Student: How does a binder cover exposed hydrophobic side chains while also accommodating the charged and polar groups around them? That is the problem at this site on an HPr domain-containing protein from Thermoactinomycetaceae.

The target sequence is: MPVRKKRNFTIRAKPSLREVTQFVETARRYSSHIMVCHGKITANSKGLLGLVSLFVGVESGDQLVLTAAGPDAEQALKQLSDFFHNIPIYEGTSLEASVQNEQTSR

The starting design, a 63-residue minibinder, is: MAQALYDMFDAIAQDDFDYAVRIPRKAKRTGSPKEIAYARQFEKDYYRDKAKLLRIVERMAAQ

This is the structural model for those sequences.
Amino acid sequence: MPVRKKRNFTIRAKPSLREVTQFVETARRYSSHIMVCHGKITANSKGLLGLVSLFVGVESGDQLVLTAAGPDAEQALKQLSDFFHNIPIYEGTSLEASVQNEQTSR
Amino acid sequence: MAQALYDMFDAIAQDDFDYAVRIPRKAKRTGSPKEIAYARQFEKDYYRDKAKLLRIVERMAAQ
Repeated sequence: MPVRKKRNFTIRAKPSLREVTQFVETARRYSSHIMVCHGKITANSKGLLGLVSLFVGVESGDQLVLTAAGPDAEQALKQLSDFFHNIPIYEGTSLEASVQNEQTSR
Repeated sequence: MAQALYDMFDAIAQDDFDYAVRIPRKAKRTGSPKEIAYARQFEKDYYRDKAKLLRIVERMAAQ
């Protein structure tokens, strides 16, 4: 019996590459097929390539949709939506920001 | 800067490739048709998503 579940969540801060990597590693622990959707863009949560591409266009306050199908779908959706809810608010880090932002003295 | 972007891309792509190899091993061990089908779909997604991110990286490097 396939179980297809869906959860919406609001991202509080644009995640860093490390945070996206940790999300993917967490998703890989579940058996369910899990997709992340931002508007019309969809990525497999277990694929770092696709998910990094998706998060390039994500900003603080955006809504994302998770869908999951499989025996652990409910647990996966809860864990993954809670992941972004618990991210501390920092200065944003994107792929672009991670590379460019070293001119400032400190 | 451009090299750092490509190095990051290579690391990301390697991580997904390493994962894709491990999925076929589990599917083969269990014999589940669902797990085999998932592994094949993940492989298709890998090549598609690699091309997609590379285009993004190329645009960033050109700026």

Tutor: Two binder helices lie across a patch formed by target L17, L48, L49 and V52, with target R28 nearby. All structures and outcomes here are computed, and none has experimental confirmation.

Student: Tell me whether the D15F variant gains or loses affinity for the target.

Tutor: It gains predicted affinity and becomes the incumbent, the design that further edits build on. In binder helix 1, D15 forms a salt bridge with target R28 and touches L48. Phenylalanine gives up that bridge and lies against target T21, V24, E25, R28 and L48. A nonpolar side chain probably suits the spot beside L48 better than a charge does.

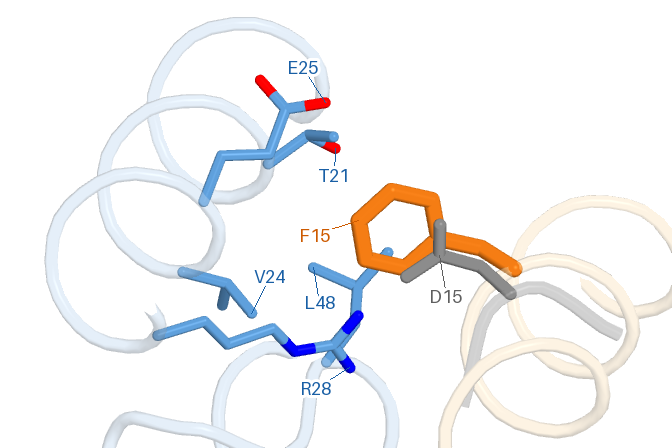
D15F, with the old side chain in gray, the new one in orange, and target T21, V24, E25, R28 and L48 in blue. Here and below, any dashes link polar atoms that lie close in one sampled model; the text counts only contacts that most of the models share.

Student: Does A4P strengthen the binder's hold?

Tutor: Yes, modelled binding strengthens, so A4P is carried forward. Neither alanine nor proline keeps a contact with the target from this position early in helix 1, which leaves the gain unexplained.

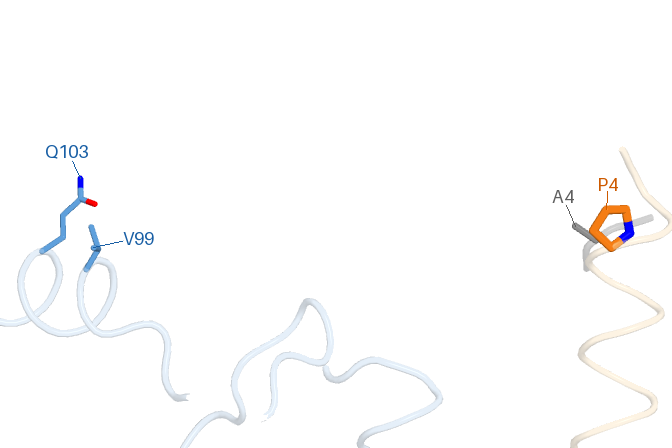
A4P, shown with target V99 and Q103.

Student: What does D49N do to affinity?

Tutor: It leaves predicted affinity about the same, and D49 stays. Both side chains rest against target L49 and G50 from helix 2, suggesting that the negative charge adds little.

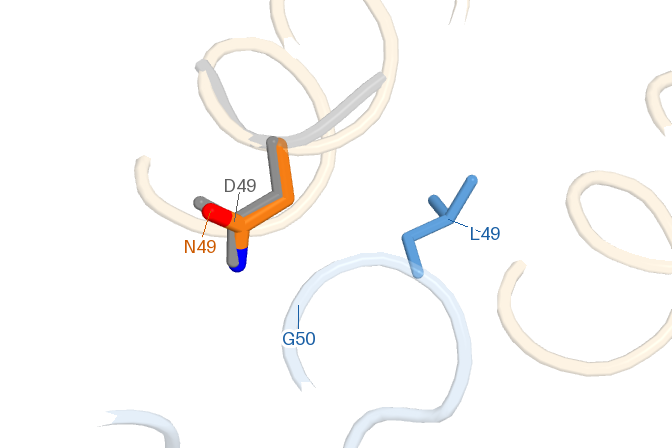
D49N beside target L49 and G50, with the old binder laid onto the new pose.

Student: Does the P24T variant gain or lose affinity?

Tutor: It gains in the prediction, and P24T joins the incumbent. Neither residue has a lasting target contact. Proline lacks the backbone NH used in helical hydrogen bonds, so replacing it this far into helix 1 might steady the fold, though that is only an inference.

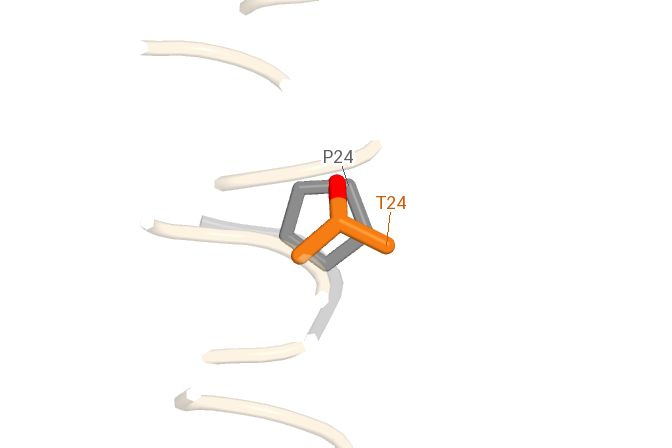
P24T, with no target residue close enough to draw.

Student: Does I12L tighten the grip on the target?

Tutor: No, computed binding stays roughly where it was, so I12 remains. From helix 1, isoleucine reaches target L17, L48, L49 and V52. Leucine lets go of L49 but keeps the others, which apparently covers the patch well enough.

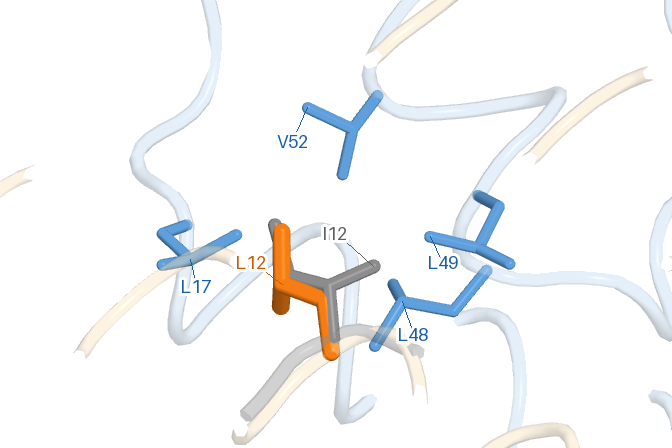
I12L among target L17, L48, L49 and V52.

Student: How does A2K affect affinity?

Tutor: It is predicted to leave it alone, and is not kept. In this loop at the binder's N terminus, neither alanine nor lysine finds a steady partner on the target.

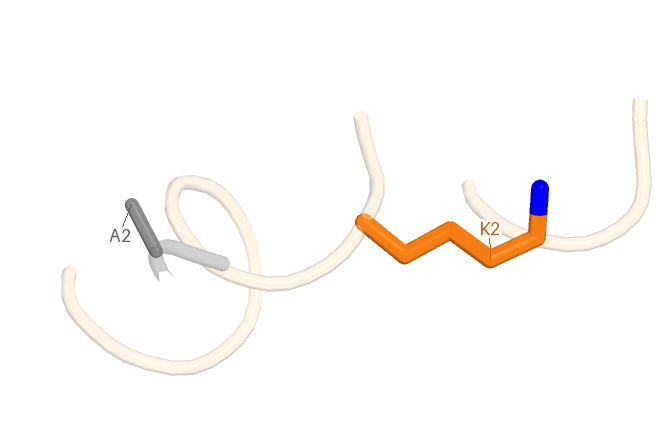
A2K, with the old binder overlaid on the new pose and no target residue near enough to show.

Student: Tell me whether A13L gains or loses affinity.

Tutor: Neither; modelled affinity is essentially unchanged, and A13 stays. Alanine in helix 1 only grazes target L49. Leucine settles against it, but binder K50 loses its own contact with that residue, so the changes may offset each other.

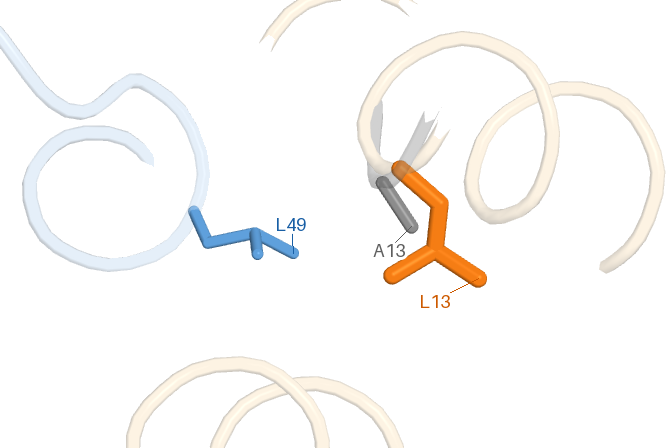
A13L next to target L49.

Student: Does I56S strengthen binding?

Tutor: No, predicted binding is about level, and the incumbent stands. Isoleucine in helix 2 leans on target S53 and V56, while the small, polar serine holds neither. Those contacts seem dispensable.

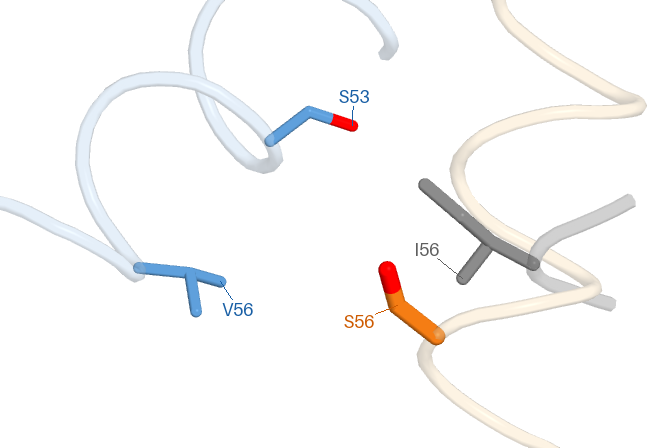
I56S with target S53 and V56.

Student: What does D16T do to affinity?

Tutor: It reduces predicted affinity, so D16 stays. This helix 1 aspartate forms a salt bridge with target R28, nestles against G47, L48 and L49, and hydrogen-bonds to the backbone of both leucines. Threonine still touches the leucines but loses the bridge and the hydrogen bonds. The pose also shifts: binder I12 leaves target L48 and L49, and binder M8 moves from target L17 to V56. The carboxylate probably holds the helix in register.

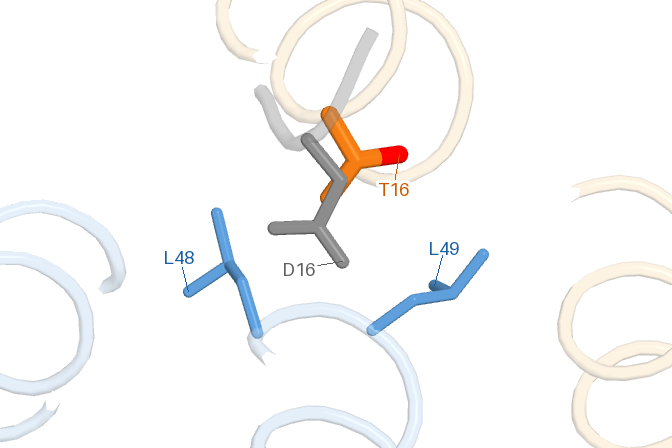
D16T near target L48 and L49, with the old binder superimposed on the new pose.

Student: Is Y19Q a gain or a loss?

Tutor: Neither, by the prediction, and Y19 is retained. Tyrosine and glutamine both lie against target R28 from helix 1, so the aromatic ring appears optional. Binder F42 also loses touch with target G47, at no evident cost.

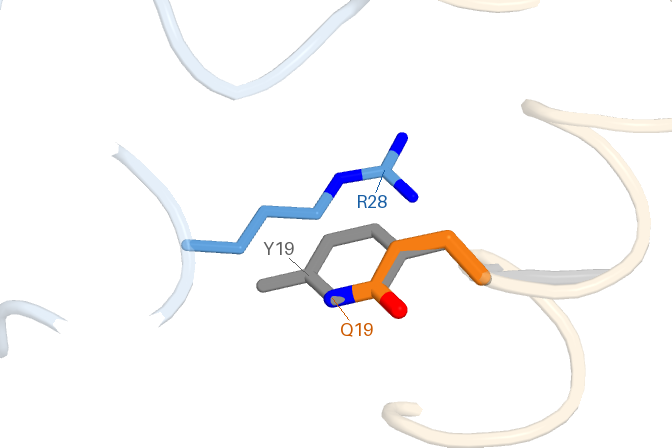
Y19Q beside target R28, with the old binder laid onto the new pose.

Student: Does R59L make the binder hold on more firmly?

Tutor: No, expected binding hardly moves, and the edit is set aside. Neither arginine nor leucine consistently engages the target from this position late in helix 2.

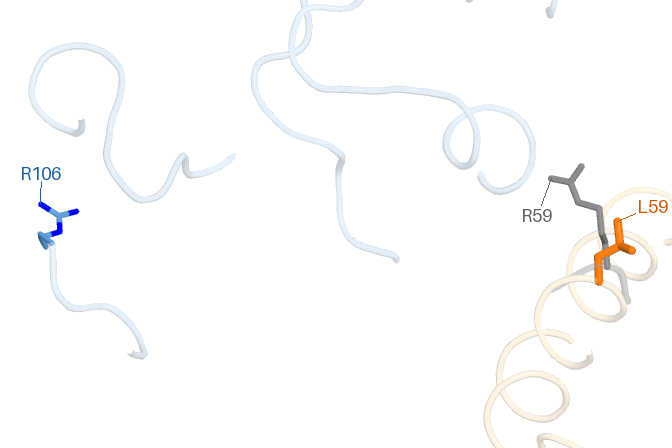
R59L, shown with target R106.

Student: What happens to affinity with F15V?

Tutor: Computed affinity stays about the same, and the incumbent keeps F15. Valine retains target L48 but no longer reaches T21, V24, E25 or R28. This suggests that the gain from D15F owes more to replacing a charge with a nonpolar group beside L48 than to the ring's wide reach.

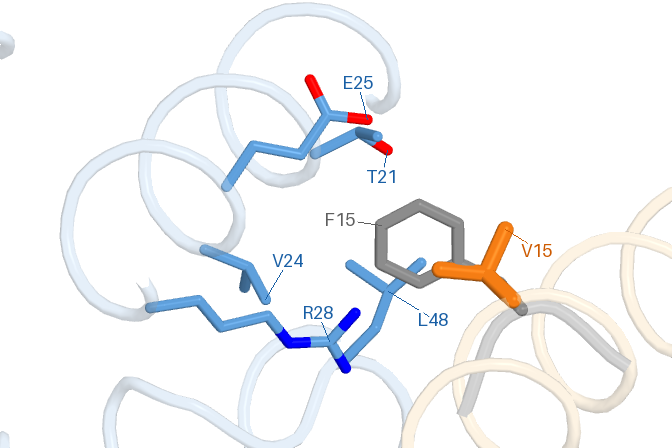
F15V with target T21, V24, E25, R28 and L48.

Student: Does the D49S variant gain or lose affinity?

Tutor: Neither; predicted affinity is much the same, so D49 remains. Serine keeps the contact with target L49 and drops the one with G50. As with asparagine, removing the charge seems to matter little.

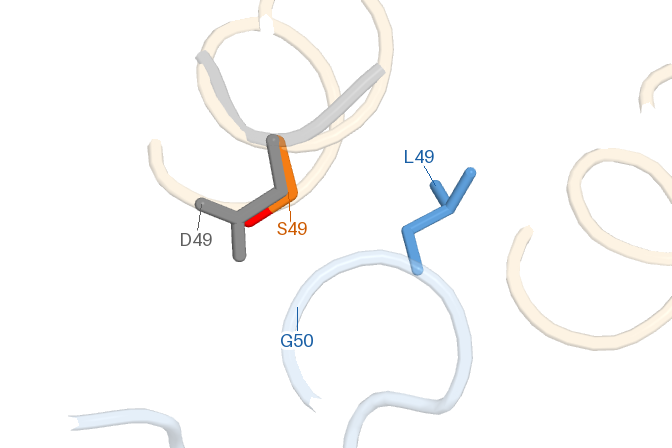
D49S beside target L49 and G50.

Student: Does I12V strengthen the hold?

Tutor: No, modelled binding is roughly unchanged, and I12 stays. Although a carbon smaller, valine still meets target L17, L48, L49 and V52. Taken with leucine, it suggests that this position accepts several aliphatic shapes.

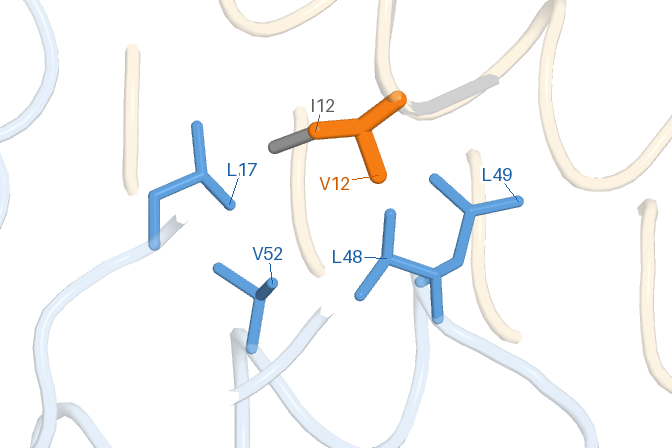
I12V among target L17, L48, L49 and V52, with the old binder overlaid on the new pose.

Student: What does I56L do to affinity?

Tutor: It leaves predicted affinity alone and is not adopted. Leucine keeps isoleucine's contact with target V56 but loses S53, which fits the tolerance seen with serine.

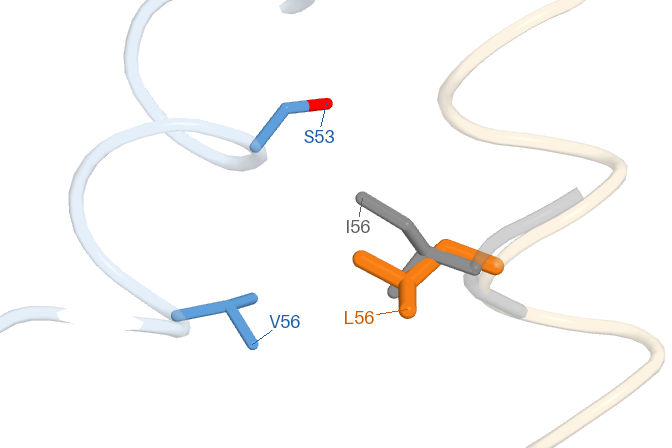
I56L with target S53 and V56.

Student: Tell me whether D16A gains or loses affinity.

Tutor: It loses predicted affinity, and the incumbent keeps D16. Alanine touches only target L49, with no salt bridge to R28 and no hydrogen bonds to the backbone. The binder shifts again: its I12 leaves target L17 and L48, its F15 reaches L17, and its Y19 meets T21 and L48. Since neither threonine nor alanine can stand in, aspartate's polar interactions probably matter, though these variants cannot separate the bridge from the hydrogen bonds.

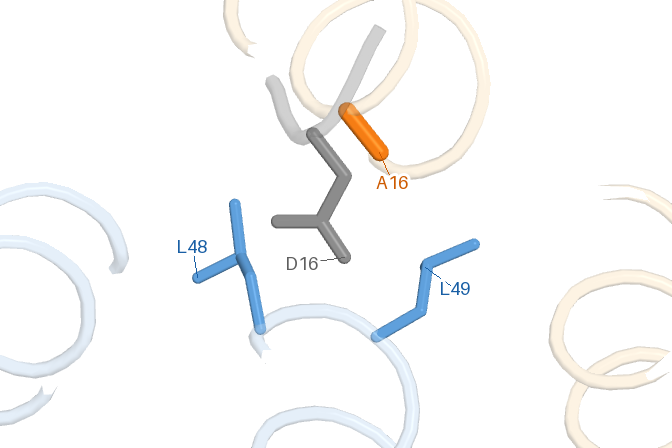
D16A near target L48 and L49, with the old binder superimposed on the new pose.

Student: Does F42E strengthen binding?

Tutor: No, computed binding stays about where it was, and F42 remains. The ring in helix 2 rests on target loop residues K46 and G47, whereas glutamate merely brushes N44. Covering that loop from here appears to contribute little.

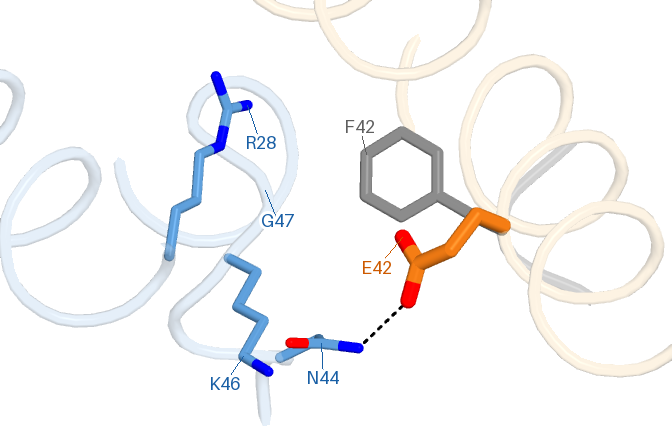
F42E with target R28, N44, K46 and G47.

Student: Which design ranks best overall?

Tutor: The incumbent carrying A4P+D15F+P24T. It is predicted to bind far better than the start, and its interface is modelled with confidence.

Its sequence is: MAQPLYDMFDAIAQFDFDYAVRITRKAKRTGSPKEIAYARQFEKDYYRDKAKLLRIVERMAAQ

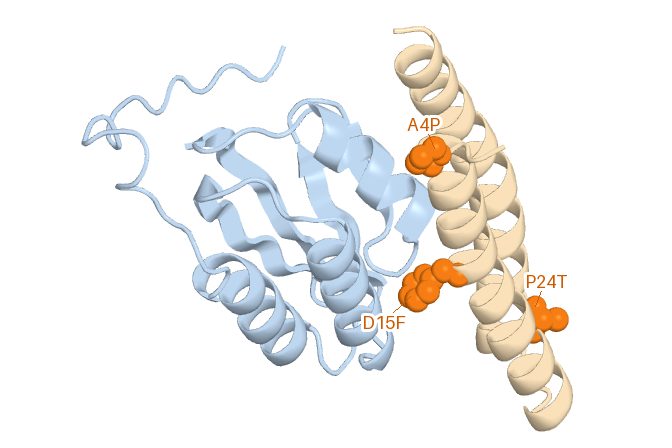
The whole final complex, with the target in pale blue, the binder in pale orange, and side chains that differ from the start as orange spheres.

Student: So what does this target want from a binder?

Tutor: The predictions favor aspartate at binder position 16, where it pairs with target R28 and hydrogen-bonds to the backbone of L48 and L49. Next door, at position 15, they favor a nonpolar side chain against target L48, with phenylalanine and valine doing about equally well. The two starting aspartates thus share a salt-bridge partner, yet only one seems worth keeping.

At binder position 12, isoleucine, leucine or valine can cover target L17, L48 and V52. Binder M8, Y46 and L53 also line the hydrophobic patch, though no variant tests them. Positions 19, 42, 49 and 56 tolerate the edits tried, one at a time. Without steady target contact, binder P4 and T24 are also favored, for reasons that remain uncertain.

What the predictions advise against is aspartate at position 15, or trading the aspartate at 16 for a small neutral residue such as threonine or alanine.